Mutations in a nanobody directed at a Paraburkholderia response regulator

The target was a response regulator transcription factor from Paraburkholderia.

Target sequence: MKGGAVDFLIKPFDEDVLMRAVDAALARAHVLRKEAQGAAALQALYQSLTPREQELLPLLASGLSNKQAAAVLGITEYTVQVHRGHVMIKMQADSFATLVKKASKLQLERSSTTTFDV

Starting nanobody, numbered sequentially along the chain: QVQLQESGGGLVQPGGSLRLSCAASGFSIRYIAMGWFRQAPGKEREFVAASDWFRGSTNYADSVKGRFTISTDNAKNTVYLQMNSLNSGDTAVYYCAAGPATRRLQSSPSEYTYWGQGTQVTVSS

Predicted starting complex, target first:
Amino acid sequence: MKGGAVDFLIKPFDEDVLMRAVDAALARAHVLRKEAQGAAALQALYQSLTPREQELLPLLASGLSNKQAAAVLGITEYTVQVHRGHVMIKMQADSFATLVKKASKLQLERSSTTTFDV
Amino acid sequence: QVQLQESGGGLVQPGGSLRLSCAASGFSIRYIAMGWFRQAPGKEREFVAASDWFRGSTNYADSVKGRFTISTDNAKNTVYLQMNSLNSGDTAVYYCAAGPATRRLQSSPSEYTYWGQGTQVTVSS
């Protein structure tokens, strides 16, 4: 990726070369903005979960059954089923595969923006 | 169905190194808090290291900081504990554990639901 290239195309240039450079820069900016909007939207969905729902999301994405997730959280299987329903709705996931995909995206974004140490 | 199997323990001289492995089945370690604990004879089980890659947290007991490193291989669904500069105080049975992804409780054994059978590490002069 070449940052700042547009600034160097101002003088004295063929009008066609300048317009192509401007068009390329605008297209790149549009793609980056769409990616940032998608990431922010996903983070907002995650933040709309209650603390318990936030704990449940990765357990489900890990492949644990409702019974196993219930054991991990120290709650009933029925309560997990209720929380799972809320997680699916709030995360706007119409399938388990979509939920796992969104969980994977959240993990990558956290890795790229935040590093936790002891 | 959920299983954790430790390996890599053994006898080692002071100053030596060992690498422990914990192979997990029945779930993906990518989204679960994974921990290492140890227990010497006559003592309570003590925290060694934990990692929660979903929340981006890694933590070590003060007694092992700088000497031990927790890591993962997601393709093998395996967690590792690299132990360097071993001393007699590191002699113990080492356990792998899995629990909910929570930063503030990674060091408590009560936060972990699934446990391996343990692997013996002995550091003797």
């Amino acid at each position: 990726m070449k940052g700042g290239a547009v600034d160097f195309l101002i003088k004295p240039f063929d009008e066609d070369v300048l317009m192509r450079a401007v068009d390329a820069a605008l297209a790149r900016a549009h793609v980056l903005r769409k990616e940032a909007q998608g990431a922010a939207a996903l983070q907002a969905l995650y933040q709309s979960l209650t603390p318990r729902e936030q704990e449940l999301l990765p357990l489900l994405a890990s492949g644990l059954s409702n019974k196993q997730a219930a054991a991990v959280l120290g709650i009933t299987e029925y309560t997990v089923q209720v929380h799972r329903g809320h997680v699916m709705i709030k995360m706007q996931a119409d399938s388990f595969a979509t939920l796992v995909k969104k969980a994977s995206k959240l993990q990558l974004e956290r890795s790229s923006t935040t590093t936790f140490d002891v | 169905q959920v299983q954790l199997q430790e390996s890599g323990g053994g006898l080692v001289q002071p100053g030596g190194s060992l690498r422990l492995s914990c192979a997990a089945s029945g779930f993906s370690i990518r989204y679960i808090a994974m921990g290492w604990f140890r227990q010497a004879p006559g003592k309570e089980r003590e925290f060694v290291a934990a990692s929660d890659w979903f929340r981006g947290s890694t933590n070590y007991a003060d007694s092992v900081k700088g000497r031990f490193t927790i890591s993962t291989d997601n393709a093998k669904n395996t967690v590792y504990l690299q132990m360097n500069s071993l001393n007699s105080g590191d002699t113990a049975v080492y356990y792998c554990a899995a629990g909910p992804a929570t930063r503030r409780l990674q060091s408590s054994p009560s936060e972990y639901t699934y446990w391996g059978q343990g692997t013996q590490v002995t550091v003797s002069s």

All structures and binding effects below were computed rather than measured.

Mutant 1. Our calculations indicated that R30G/W53G favored complex formation with the target. In the binder's CDR1, Arg30 had hydrogen-bonded to target Ser104 and Gln107, whereas Gly30 kept only a backbone bond to Gln107. In CDR2, Trp53 had merely grazed Gln107, but Gly53 formed a backbone hydrogen bond to it. Binder Phe54 also gained packing against target Leu106. Removing two bulky side chains may have let the loops settle against this helix, although neither mutation was tested alone. The mutant became the current lead.

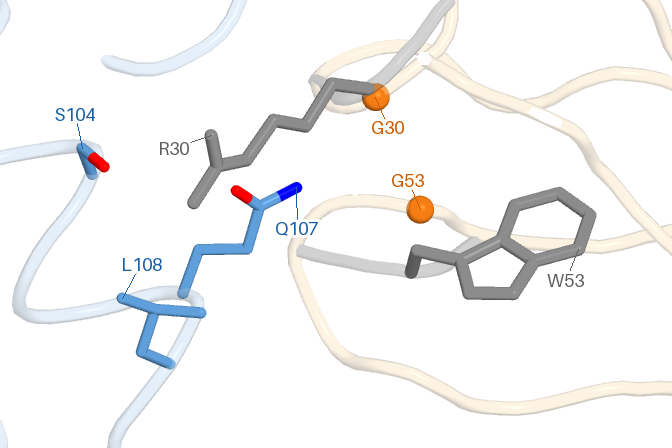
R30G/W53G with target Ser104, Gln107 and Leu108; in the close-ups, old side chains are gray, new ones orange and target residues blue. Each close-up shows one of several predicted models, with close polar atoms joined by dashes; the text goes by what most predictions agree on, which may be fewer bonds.

Mutant 2. Model output for G26L/G99A showed severely impaired binding. Binder Gly26 in CDR1 had lightly touched target Gly63 and Leu64, and Leu26 made similarly faint contact with Ser62 and Gly63. In CDR3, Ala99 lost the slight contact of Gly99 with target Val72, and binder Thr113 stopped packing on target Ala71. These small losses hardly explained so large a drop. Either glycine may have allowed a loop shape that a larger residue could not. The lead was unchanged.

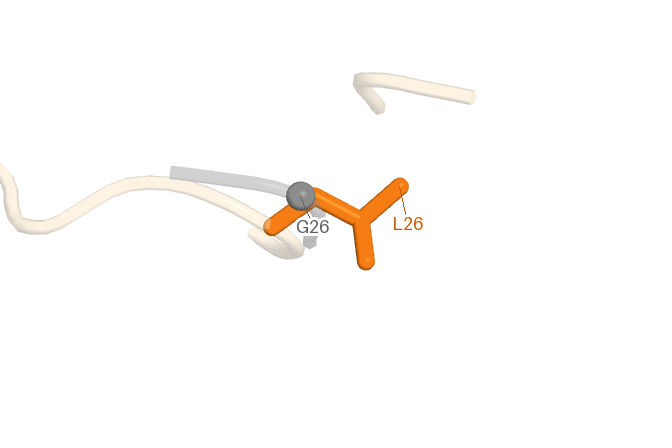
G26L, with no target residue close enough to be drawn.

Mutant 3. The Y31H/Y114L variant was predicted to be strongly affinity-reducing, and it could not be placed on the target with confidence. In the lead, CDR1 Tyr31 lay against target Pro58, Ala61, Ser62, Ala103, Ser104 and Gln107, while CDR3 Tyr114 rested on target Val72. Histidine is smaller and more polar than tyrosine, and leucine lacks its flat ring. The broad footprint of Tyr31 made it the likelier cause, but the pair could not be separated. Both tyrosines were kept.

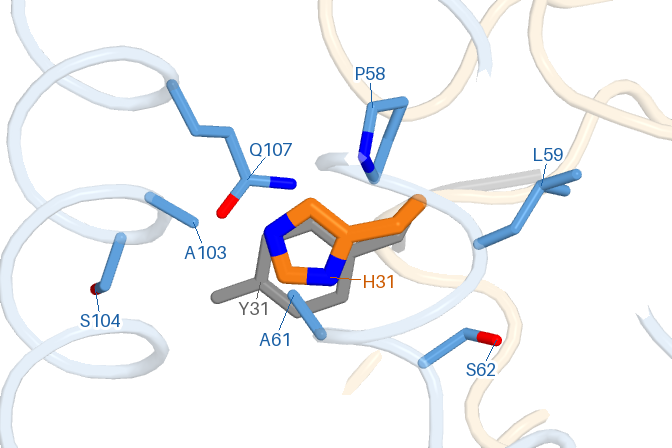
Y31H laid onto the lead's pose, with target Pro58, Leu59, Ala61, Ser62, Ala103, Ser104 and Gln107.

Mutant 4. Following A101G, predicted binding to the target was enhanced. Ala101 in CDR3 had brushed target Glu55 and Pro58, and Gly101 brushed only Glu55. Binder Arg55 traded its hydrogen bond to target Tyr46 for one to the backbone of Gln54, and binder Gly53 lost its bond to target Gln107. These exchanges did not clearly account for the gain, which may have come from extra room or backbone freedom in CDR3. A101G was added to the current lead.

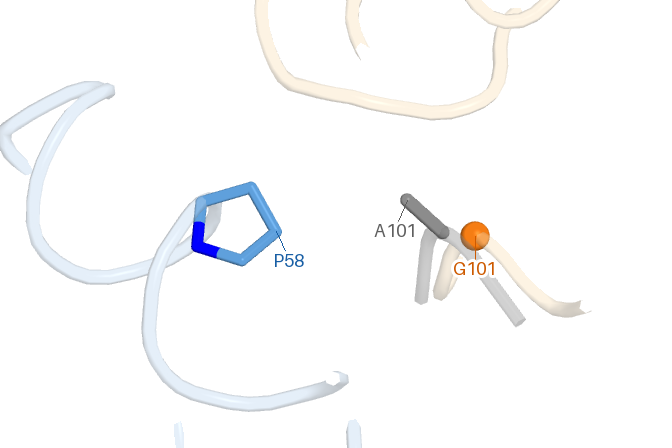
A101G beside target Pro58.

Mutant 5. Our calculations indicated that F27I was roughly neutral toward complex formation. Phe27 in CDR1 had packed against target Ser62 and Leu64, while Ile27 reached only Leu64. Binder Ile32 lost its packing on target Leu59 and Ser62, as did binder Thr113 on target Ala71. An aliphatic side chain apparently served about as well as a ring beside Leu64, despite these losses. Phe27 was retained.

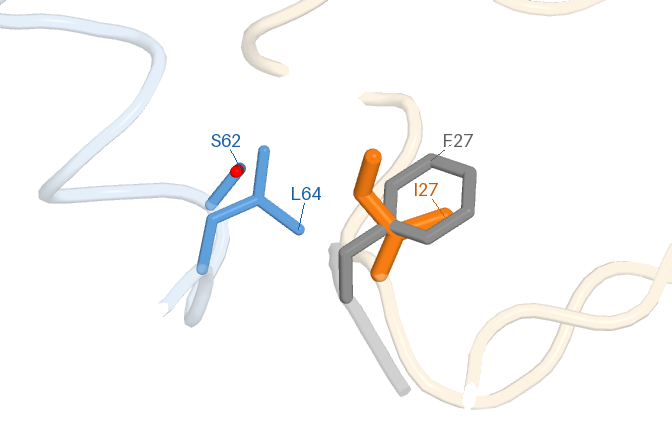
F27I with target Ser62 and Leu64.

Mutant 6. For S28T/R55G, the model gave impaired binding. Like Ser28, Thr28 in CDR1 packed on target Ser62 and shared a backbone-to-backbone hydrogen bond with it. In CDR2, Gly55 gave up the arginine's bond to the target Gln54 backbone and only skimmed target Arg110 and Thr114. Binder Phe54 gained packing on target Arg110, but binder Ile32 lost contact with Ser62. Either the missing arginine or the branched threonine could have been responsible, and neither mutation was kept.

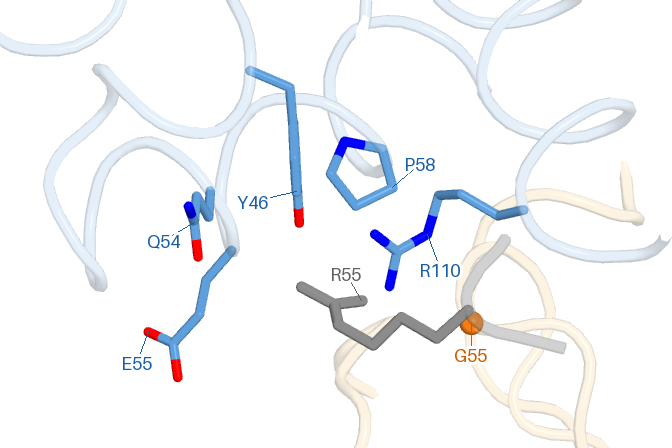
R55G with target Tyr46, Gln54, Glu55, Pro58 and Arg110.

Mutant 7. F27N/G53Y was computed to be a strongly affinity-reducing change, and no reliable binding arrangement emerged. Asn27 put a polar amide where binder Phe27 had covered target Ser62 and the hydrophobic Leu64. Tyr53 returned a large ring to CDR2, where Gly53 had sat just within reach of target Gln107. Lost hydrophobic contact and crowding were both plausible causes. The current lead stood.

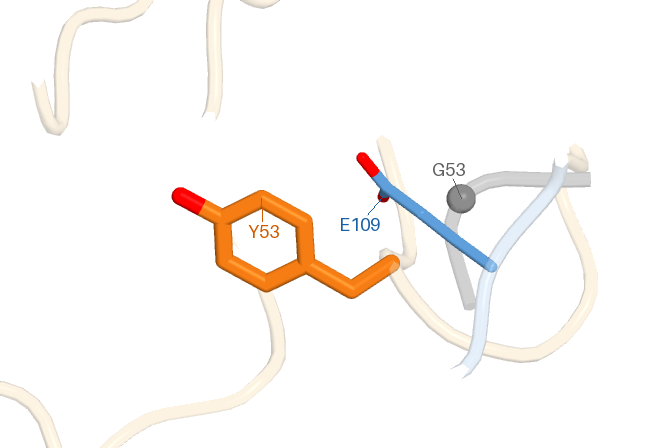
G53Y with target Glu109.

Mutant 8. Following G53S, modelled binding was essentially unaltered. Binder Gly53 had grazed target Gln107, and Ser53 grazed both Gln107 and Ser111. Binder Tyr31 gained a hydrogen bond to the target Ser104 backbone, without evident benefit. Position 53 therefore seemed to have room for a small side chain, and Gly53 stayed in the lead.

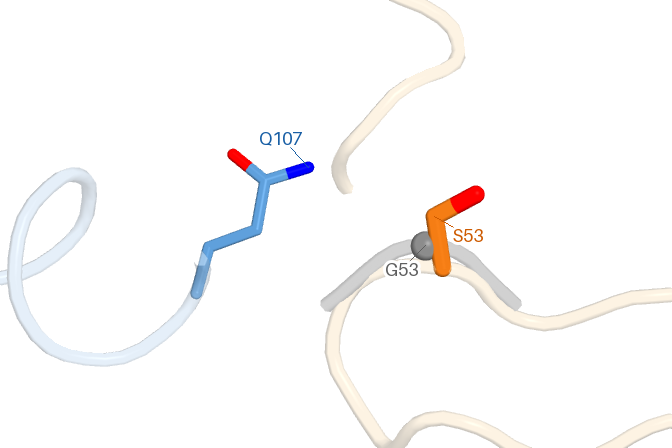
G53S beside target Gln107.

Mutant 9. Our calculations indicated that S28D favored complex formation. Asp28 in CDR1 kept the same packing and backbone hydrogen bond with target Ser62 that Ser28 had made, so the contacts did not explain the gain. A short carboxylate can stabilize a loop or improve longer-range electrostatics, but either reason was conjecture. S28D was carried into the current lead.

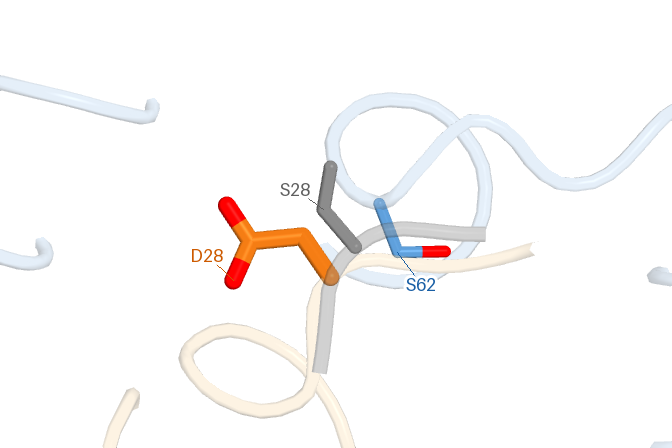
S28D beside target Ser62.

Mutant 10. Model output for G30S showed practically unaltered binding. Binder Gly30 was by then only lightly touching target Gln107, whereas Ser30 hydrogen-bonded to it through both backbone and side chain. Such bonds may do little more than replace bonds to water, which would also fit the earlier dispensability of the Arg30 side chain. The mutation was not adopted.

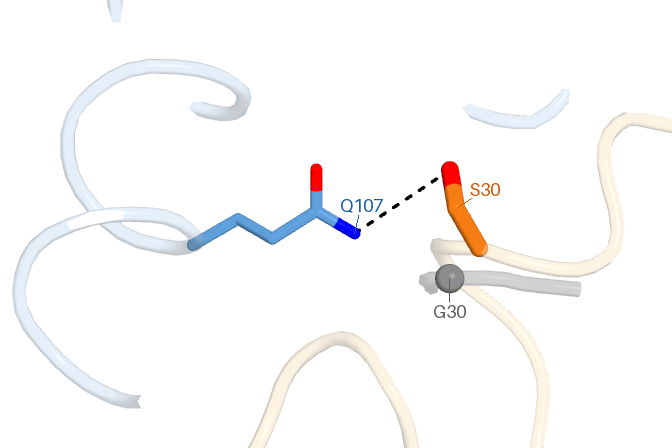
G30S beside target Gln107.

Mutant 11. In the modelled complex, D28Y was an affinity-reducing change. Binder Tyr28 preserved the packing and backbone bond with target Ser62, and binder Gly53 regained its backbone bond to target Gln107. The contacts thus offered no reason for the decline. Since both serine and tyrosine fared worse than aspartate, the short acidic side chain seemed to contribute something of its own. Asp28 remained.

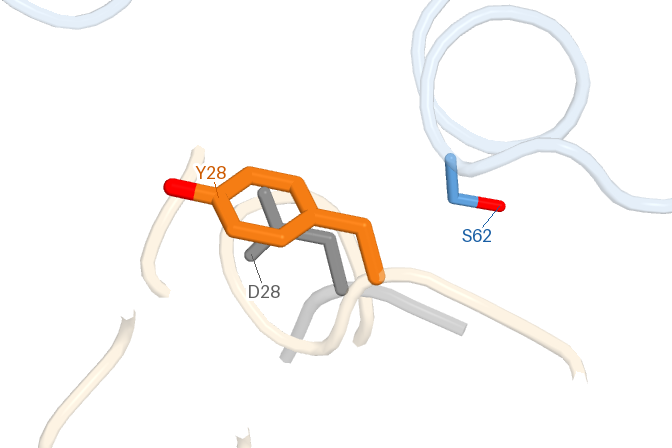
D28Y beside target Ser62.

Mutant 12. Following F54S, predicted binding was sharply reduced. Phe54 in CDR2 had packed against target Tyr46, Pro58, Leu106 and Gln107, with its backbone hydrogen-bonded to Arg110. Ser54 made no lasting contact, and the nanobody adopted a different pose. This single mutation pointed to Phe54 as an anchor, filling a largely hydrophobic site that a small polar residue could not. The lead kept Phe54.

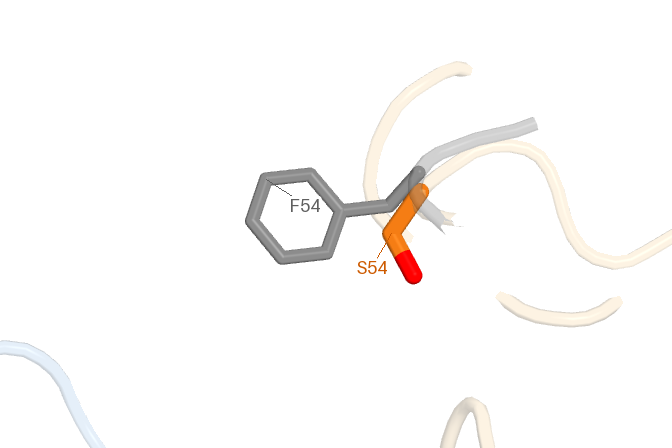
F54S, with the old binder laid onto the new pose and no target residue close enough to be drawn.

Mutant 13. Our calculations indicated that D28T/T113I strongly disfavored complex formation. Binder Thr28 maintained the contacts with target Ser62, and Ile113 in CDR3 packed on target Ala71 and Val72 as threonine had. Elsewhere in the binder, Gly53 gained a backbone bond to target Gln107, but Tyr31 lost its packing on Ser104 and Gln107, and Ile32 lost Ser62. That last contact had also vanished in the other Thr28 mutant, hinting that branching here unsettled CDR1, although a cost from Ile113 could not be excluded. Both mutations were set aside.

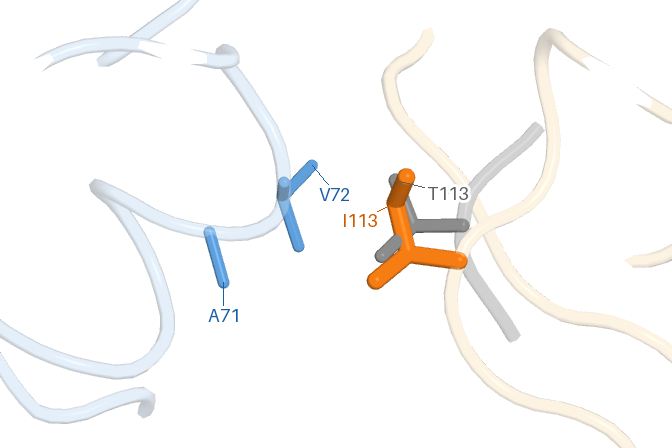
T113I with target Ala71 and Val72.

Mutant 14. Model output for F54M/G101S showed impaired binding. Binder Met54 still packed on target Pro58, Leu106 and Gln107, but lost Tyr46 and the backbone bond to Arg110. Binder Ser101 brushed target Glu55 and Pro58, as alanine once had. New hydrogen bonds formed from the binder Gly53 backbone to target Arg110 and from binder Arg103 to target Gln54, while binder Thr113 left target Ala71. Methionine seemed only a partial substitute for the ring, though Ser101 may have shared the cost. The lead was unchanged.

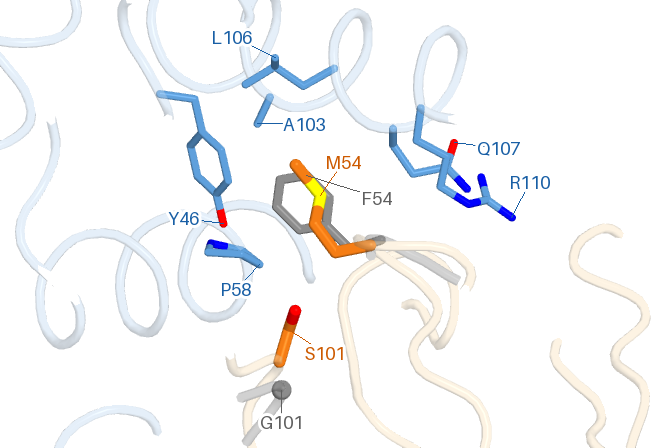
F54M/G101S with target Tyr46, Pro58, Ala103, Leu106, Gln107 and Arg110.

Mutant 15. G26D/G101R was predicted to be strongly affinity-reducing and yielded no dependable pose. Binder Gly26 had lain at the edge of target Gly63 and Leu64, and binder Gly101 near target Glu55. Arginine might in principle have paired with that glutamate, but the model gave no support for this. Every mutant replacing either glycine had fared worse, suggesting limited room or a need for flexibility, though none had done so in isolation. Neither mutation was kept.

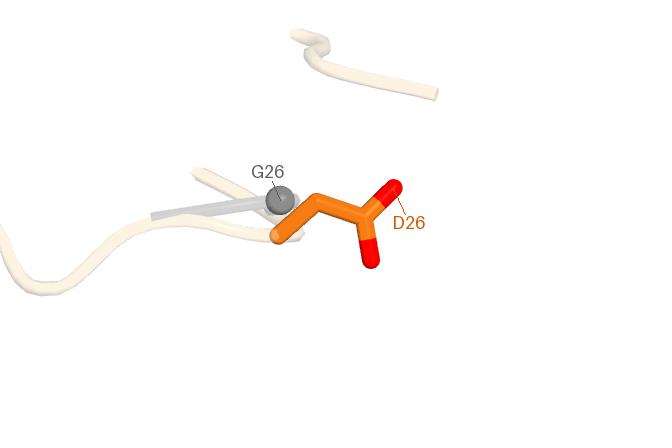
G26D laid onto the lead's pose, with no target residue close enough to be drawn.

The best design overall was mutant 9, carrying S28D/R30G/W53G/A101G. Its predicted binding was far better than that of the starting nanobody, and its interface was modelled with confidence.

Final sequence: QVQLQESGGGLVQPGGSLRLSCAASGFDIGYIAMGWFRQAPGKEREFVAASDGFRGSTNYADSVKGRFTISTDNAKNTVYLQMNSLNSGDTAVYYCAAGPGTRRLQSSPSEYTYWGQGTQVTVSS

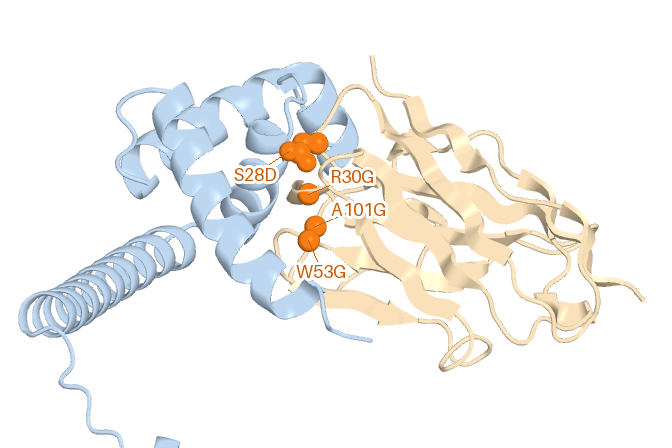
The whole final complex, with the target pale blue, the binder pale orange and side chains that differ from the start as orange spheres.

The predictions favored an interface built on two aromatic binder residues: Phe54 against target Tyr46, Pro58, Leu106 and Gln107, and Tyr31 spanning the helices that bear target Pro58 and Ser104. Around them, the binder was served by a hydrophobic residue at 27 against target Leu64, Ile32 against target Leu59 and Ser62, and aspartate at 28, whose backbone bonded to Ser62. Binder Arg55 reached target Tyr46 and Gln54, while binder Pro100, Thr113 and Tyr114 covered target Val72.

The models also favored small binder residues nearby, with glycine or serine at 30 and 53 and glycine at 101. The clearest changes to avoid were a small polar residue at 54 and tyrosine at 28. Paired mutations also cautioned against replacing Tyr31, Tyr114 or the glycines at 26 and 99, and against bulk at 53 or 101. Extra hydrogen bonds alone did not reliably improve predicted binding.